The target is a putative pre-16S rRNA nuclease from an Ignavibacteria bacterium.

Target sequence: MGRILGIDFGVKRIGLSLSDPTKTLASPLPTIQNDHKTIEKIINIINQNEVEKIVIGYPVNMNGSKSEICKFVDEFISDLTKKIDIEIIKRDERLTSYIAEQQILESVKSKKKRQDKSLIDQFSARIILQEYLDEIKSNKS

Starting minibinder: QREYTLEELETHVRLAFEFVYDYFMKNRDAFLSGNYSEETLDQFETYLIFFEMQAKALKRARAAQ

Predicted complex (target, then binder):
């Protein structure tokens, strides 16, 4: 019924992905600039796509301590939950950008496109969500 | 490192196509009239790239049988 939204939070840009209604495949969405309109844009995406859950990357340091990005993610979650009542799940995503780059290298002919940070952000957000989708499907059997 | 069955890969191809189809239909008038933003075209291209990725994964899995 509802969809799941994947978020790859960044200081400058926010990568986004969206599940199909059966929560089987995560697809990229347009990356947005991280600015004062970010919360409004995310609320619009939630409403337009009947999003019921959010999965957001939580990039702890390799030693397990919170990175500076994790502090910004916590602040973002706090601001968002003031305006929506949707479950938000934090996931460890330290390798996600690397995996996204490898997938782009396999599929995209244009060297310029392969180096496009917006495309990388979209596919990183996709991988964060896809890993969650695969996990919940595995647990249902 | 995910390992998908052929049936799962076939489903992924269908779902990736549905993303393409739904996005085209949402912006149908703009695409058919040629009156679309660069952002709309870029996102459509991204869905097409994503579909190609799923199709390639299925082709590779079939070739490995």
């Amino acid at each position: 019924m509802g969809r799941i939204l994947g978020i790859d939070f960044g200081v400058k840009r926010i990568g986004l992905s969206l599940s199909d209604p059966t929560k089987t495949l995560a697809s990229p969405l347009p990356t947005i600039q991280n600015d004062h309109k970010t919360i409004e844009k995310i609320i619009n995406i939630i409403n337009q796509n009947e999003v019921e859950k959010i999965v957001i990357g939580y990039p702890v340091n390799m030693n397990g301590s919170k990175s500076e990005i994790c502090k910004f993610v916590d602040e973002f979650i706090s601001d968002l939950t003031k305006k929506i009542d949707i479950e938000i799940i934090k996931r460890d995503e330290r390798l996600t950008s690397y995996i996204a780059e490898q997938q782009i290298l396999e599929s995209v002919k244009s060297k310029k496109k392969r180096q496009d940070k917006s495309l990388i952000d979209q596919f990183s957000a996709r991988i964060i969500l896809q890993e969650y989708l695969d996990e919940i499907k595995s647990n249902k059997s | 490192q995910r390992e998908y069955t052929l049936e799962e890969l076939e489903t992924h191809v269908r779902l990736a196509f549905e993303f393409v189809y739904d996005y085209f239909m949402k912006n149908r008038d703009a695409f058919l009239s040629g009156n679309y933003s660069e952002e709309t075209l870029d996102q459509f291209e991204t869905y097409l790239i994503f579909f190609e990725m799923q199709a390639k994964a299925l082709k590779r899995a079939r070739a490995a049988q």

All structures and binding outcomes described here were computed, and none was measured in an experiment.

## Variant 1: E52F

E52F, in the binder's second helix, left predicted binding about the same as for the starting design. The glutamate had only grazed target S107, and the phenylalanine found no lasting partner. Elsewhere, binder Q1 gained a hydrogen bond to target E131, without a clear benefit. A large aromatic ring generally helps when it can be buried against something, and this position seemed to offer it little. The starting design remained the current lead.

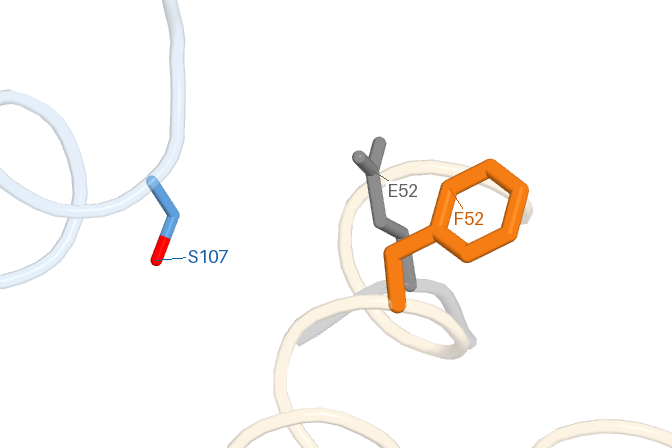
E52F is shown near target S107, with the old side chain in gray, the new one in orange and target residues in blue. In every panel, a dashed line is a polar contact in that particular model; the description keeps to bonds found in a majority of the models.

## Variant 2: L15K

With L15K in the first helix, predicted binding was essentially unchanged. The leucine had rested against target D20, T24 and L25. Lysine kept those contacts, as its long hydrocarbon stem allows, and added a salt bridge to D20 and a hydrogen bond to target T22. Charged groups give up favorable interactions with water when they pair, which may explain why the extra bonds brought no net gain. The change was not kept.

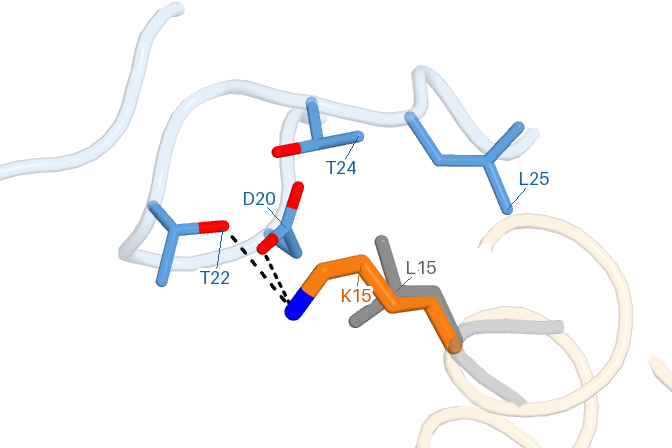
L15K is shown with target D20, T22, T24 and L25.

## Variant 3: L15N+Q43V

L15N+Q43V, one change in each of the first two helices, was predicted to bind about as well as the current lead. The shorter, polar asparagine still met target D20 and L25 but no longer reached T24. Valine preserved the contact that glutamine had made with target P30. New contacts also formed from binder F19 to target S19, binder T46 to target L29, and binder Y47 to target S27.

Small gains and losses may have cancelled. Taken with L15K, the result suggested that position 15 did not need a strictly hydrophobic residue. Neither change was carried forward.

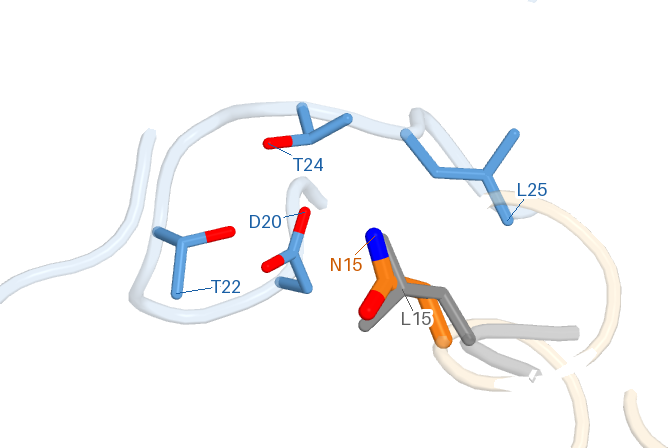
L15N is shown with target D20, T22, T24 and L25.

## Variant 4: T46K+Y47A

The second-helix pair T46K+Y47A made no appreciable difference to predicted binding. Threonine had sat against target P28, whereas lysine lay along target L119, forming a salt bridge with D116 and a hydrogen bond with S118. The tyrosine had only skimmed target S27, P28 and L29, and alanine made no persistent contact.

The surrounding contacts shifted too. Binder F19 gained target P28 but lost D20, and binder M53 reached target I104. Target F123 gained a contact with binder I49 while losing one with binder F50. The variant appeared to trade one set of interactions for another of similar worth, and the current lead stayed as it was.

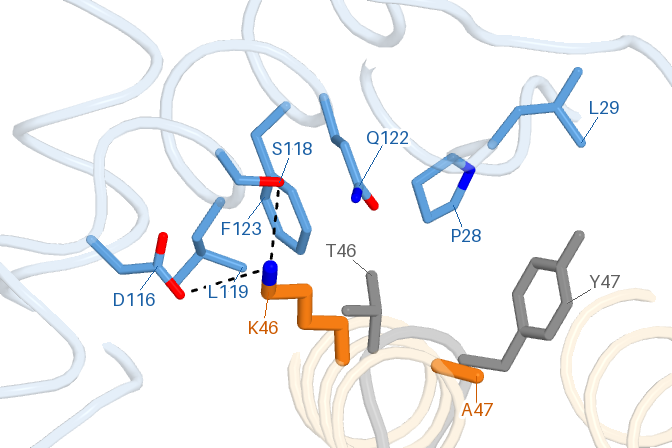
T46K+Y47A is shown with target P28, L29, D116, S118, L119, Q122 and F123.

## Variant 5: Y4M

Predicted binding held steady with Y4M, in the binder's N-terminal loop. The tyrosine had leaned against target D134 and hydrogen-bonded to it. Methionine, which has neither the ring nor the hydroxyl, made no stable contact with the target, and binder M53 also lost touch with target Q103. Since these losses cost so little, the D134 interaction was probably peripheral. Y4 was retained.

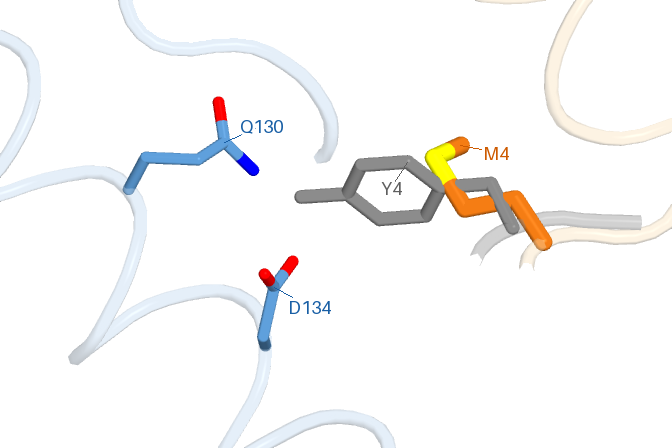
Y4M is shown with target Q130 and D134.

## Variant 6: A16Y+K56L

A16Y in the first helix and K56L in the second were combined as A16Y+K56L, and predicted binding stayed level. Alanine had scarcely reached target L25, while the much larger tyrosine lay against both L25 and S27. At position 56, the lysine's faint contacts with target E106 and S107 disappeared with leucine.

Binder F19 picked up target L29 but lost D20, binder T46 lost target P28, and binder F50 lost target L25. One reading is that the new ring displaced its neighbors, offsetting the surface it added. Both changes were dropped.

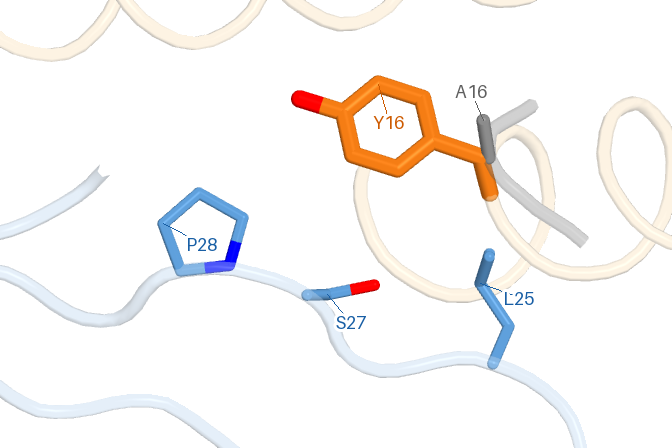
A16Y is shown with target L25, S27 and P28.

## Variant 7: D42V

D42V, in the second helix, neither improved nor reduced predicted binding. Aspartate and valine each made only marginal contact with target K113. Removing a negative charge near a lysine could have been costly, but the aspartate had not formed a salt bridge there, so there was apparently little to lose. The current lead was unchanged.

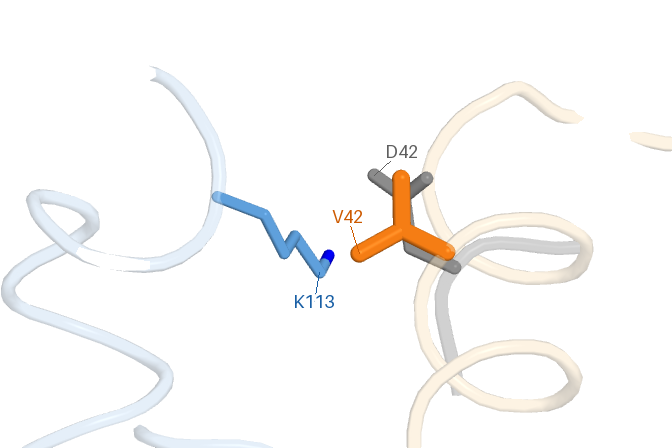
D42V is shown with target K113.

## Variant 8: F19D+F50R

F19D+F50R, which replaced a phenylalanine in each of the first two helices, was predicted to bind far worse. Binder F19 had rested on target D20 and S27, and aspartate offered only a hydrogen bond to S27. Binder F50 had been seated among target L25, A26, S27, P28, F123 and R126, where a strand and its flanking loops meet a helix. Arginine retained only L25 and R126, and brought its positive charge close to that of R126.

A flat, nonpolar ring suits this largely hydrophobic site, so lost packing and charge repulsion were plausible causes. Because the changes came together, their shares of the damage could not be separated. Both phenylalanines stayed.

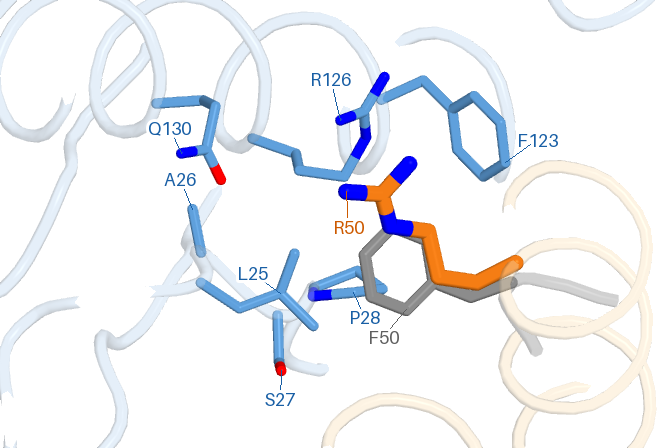
F50R is shown with target L25, A26, S27, P28, F123, R126 and Q130.

## Variant 9: D42P

For D42P, predicted binding was comparable to that of the current lead. The aspartate's slight contact with target K113 vanished, and proline made no other. Proline often disrupts a helix, but any such effect in this part of the second helix did not show in the outcome. As with D42V, the position seemed to contribute little to the interface, and the change was not adopted.

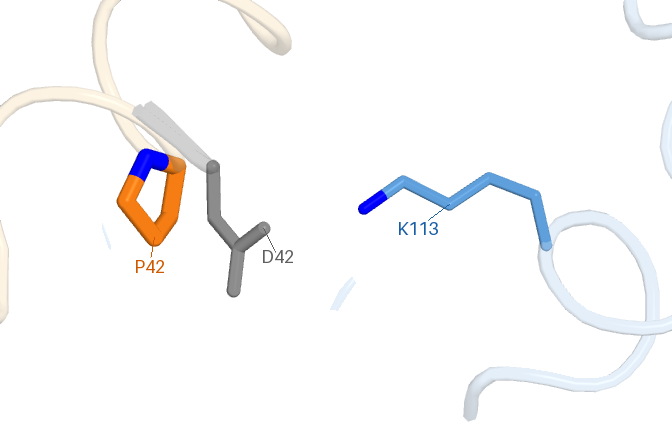
D42P is shown with target K113.

## Variant 10: T46V+Y47D

T46V+Y47D, in the second helix, was predicted to bind better. Valine kept the threonine's contact with target P28 and added L119 and Q122. Aspartate at 47 only brushed target S27 and P28, without the tyrosine's light touch on L29. Binder M53 lost its contact with target Q103.

Valine is close to threonine in shape but has a methyl in place of the hydroxyl, a reasonable match for proline and leucine neighbors. The earlier lysine had also reached L119, though it left P28, so a compact residue spanning both may have been an advantage. This remained an inference, as neither change was tested alone. Both were carried forward in the new current lead.

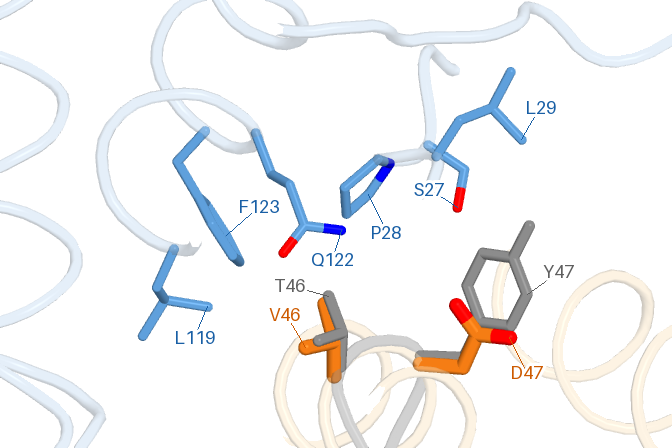
T46V+Y47D is shown with target S27, P28, L29, L119, Q122 and F123.

## Variant 11: K56R

Against the new current lead, K56R in the second helix left predicted binding much the same. Lysine had only just reached target S107. Arginine formed a hydrogen bond to the backbone of target E106, but also came near the like charge of target K109. The attraction and repulsion may have balanced, or both may have been weak at this edge of the interface. K56 was kept.

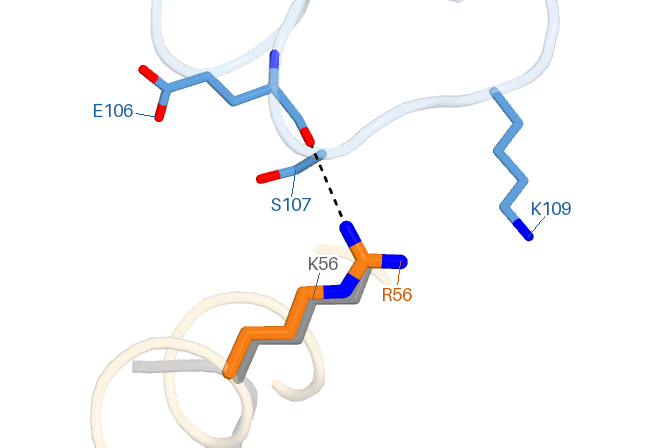
K56R is shown with target E106, S107 and K109.

## Variant 12: Q43M

Q43M, also in the second helix, was predicted to bind on a par with the current lead. In that design, glutamine touched target P30 and hydrogen-bonded to target Q122. Methionine gave up the hydrogen bond and spread over target P28, L29 and P30. Broader nonpolar contact seemed to compensate for the polar bond without surpassing it, so the glutamine stayed.

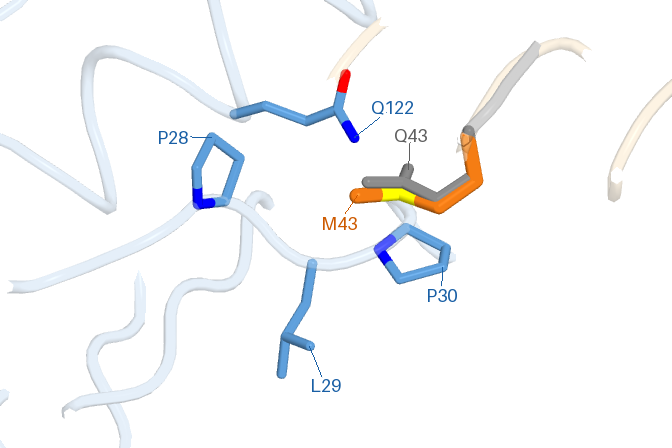
Q43M is shown with target P28, L29, P30 and Q122.

## Variant 13: F19L+E45M

With F19L+E45M, in the first and second helices respectively, predicted binding was reduced. The smaller leucine held on to target S27 but lost the phenylalanine's contact with D20. Methionine could not reproduce the glutamate's salt bridge with target K113 and found no consistent partner. Binder F50 also lost target A26, while binder V46 gained target F123 and binder M53 regained target Q103.

Those gains evidently did not make up the deficit. The missing ring, the missing charge or both could have been responsible, and neither change was kept.

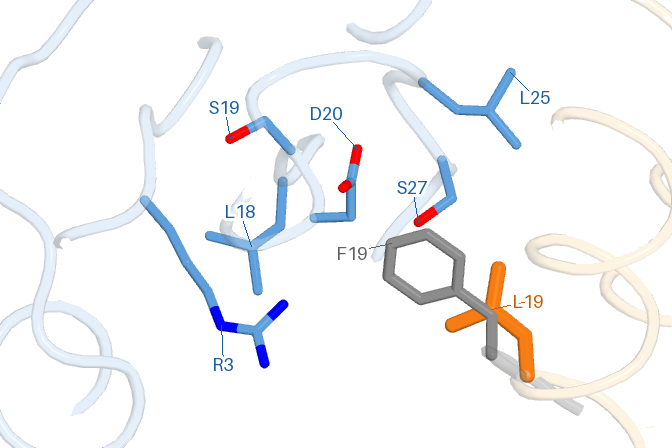
F19L is shown with target R3, L18, S19, D20, L25 and S27.

## Variant 14: E52G

E52G, in the second helix, improved predicted binding. Neither the glutamate in the current lead nor the glycine had a sustained contact with the target. The only new contact was some distance away, between binder V46 and target F123.

The contacts did not readily explain the gain. Glycine may have let the helix settle differently, although it usually makes helices less stable. Loss of the negative charge alone seemed an unlikely reason, since E52F had made no difference in the starting design. E52G joined T46V+Y47D in the current lead.

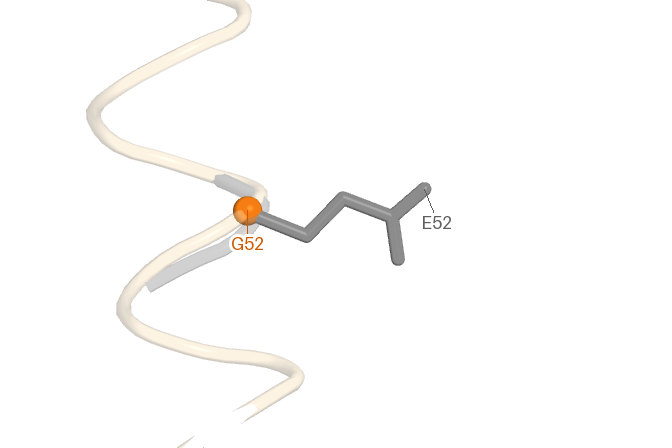
E52G is shown with no target residue close enough to be drawn.

## Variant 15: E45Y

The second-helix change E45Y was predicted to bind far worse. Glutamate had both lain against target K113 and formed a salt bridge with it. With tyrosine, the binder could not be placed reliably on the target, so no new contacts could be assigned.

This single change showed that position 45 was sensitive, consistent with the decline seen when E45M accompanied F19L. Both replacements removed the charge that paired with K113, and the bulky ring may have caused further trouble. E45 was retained.

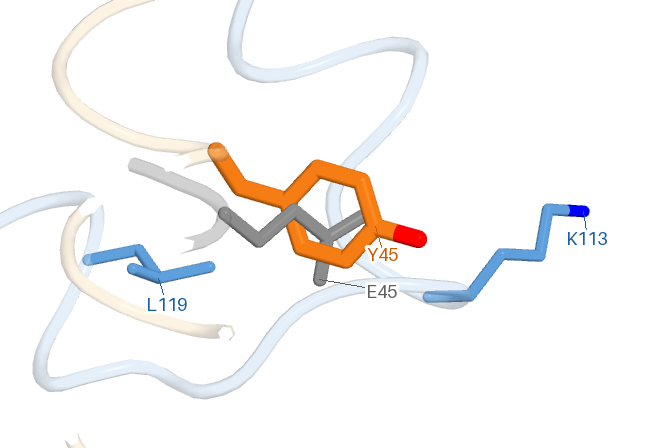
E45Y is shown with target K113 and L119.

## Variant 16: R2A

Predicted binding was effectively unaltered by R2A, in the N-terminal loop. Arginine and alanine each had only a glancing contact with target D134. The arginine had formed no salt bridge despite the opposite charges, and the result agreed with Y4M in suggesting that this loop contributed little. The current lead was kept.

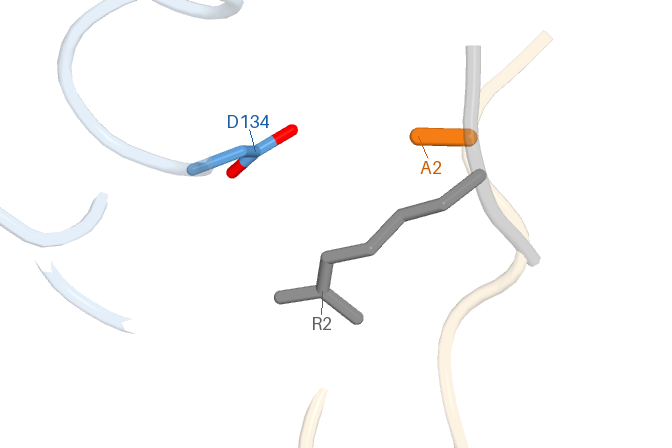
R2A is shown with target D134.

## Variant 17: Q54M

Q54M, in the second helix, was predicted to bind worse. Glutamine and methionine both sat at the fringe of target L25, so the more hydrophobic side chain gained no real packing. Binder V46 lost the contact with target F123 that had appeared with E52G. That hinted at a small shift of the helix, but the contacts at position 54 did not account for the decline. The change was discarded.

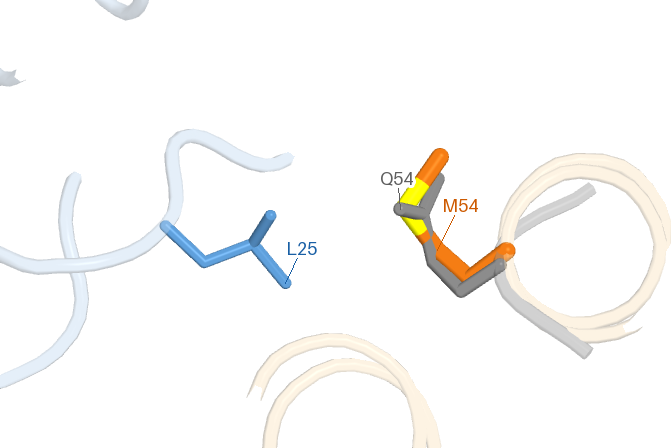
Q54M is shown with target L25.

## Final design and what the target favors

The best design overall carried T46V+Y47D+E52G. It was predicted to bind far better than the starting design, with a confidently modelled interface.

Final sequence: QREYTLEELETHVRLAFEFVYDYFMKNRDAFLSGNYSEETLDQFEVDLIFFGMQAKALKRARAAQ

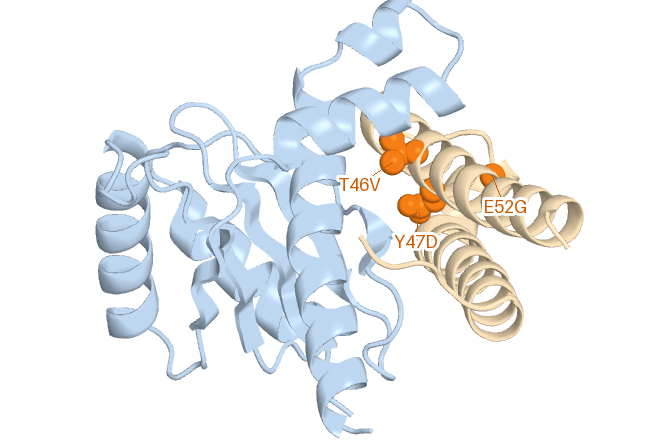
The whole final complex is shown with the target in pale blue, the binder in pale orange and the side chains that differ from the start as orange spheres.

The predictions favor a nonpolar center on the binder's second helix. It consists of an aromatic F50 among target L25 to P28, F123 and R126, and a compact V46 against target P28, L119, Q122 and F123. Binder I49 and M53, which were never varied, extend this surface, I49 to target V108 and M53 to S107 and F123. From the first helix, F19 covers target D20 and S27, while H12 and L15 meet target L25. The evidence for F19, F50 and V46 came from paired changes, and V46 was favored together with D47.

Beside this center, the predictions favor an acidic residue at binder position 45 to pair with target K113. They also favor glycine at 52 and glutamine over methionine at 54, for reasons that remained unclear. Binder positions 2, 4, 15, 42, 43 and 56 tolerated the replacements tried, and added polar bonds at 15 and 56 brought no predicted gain. The changes to avoid, according to the predictions, are swapping the two interface phenylalanines for charged residues, especially where that puts a positive charge beside target R126, and exchanging E45 for a bulky, uncharged side chain.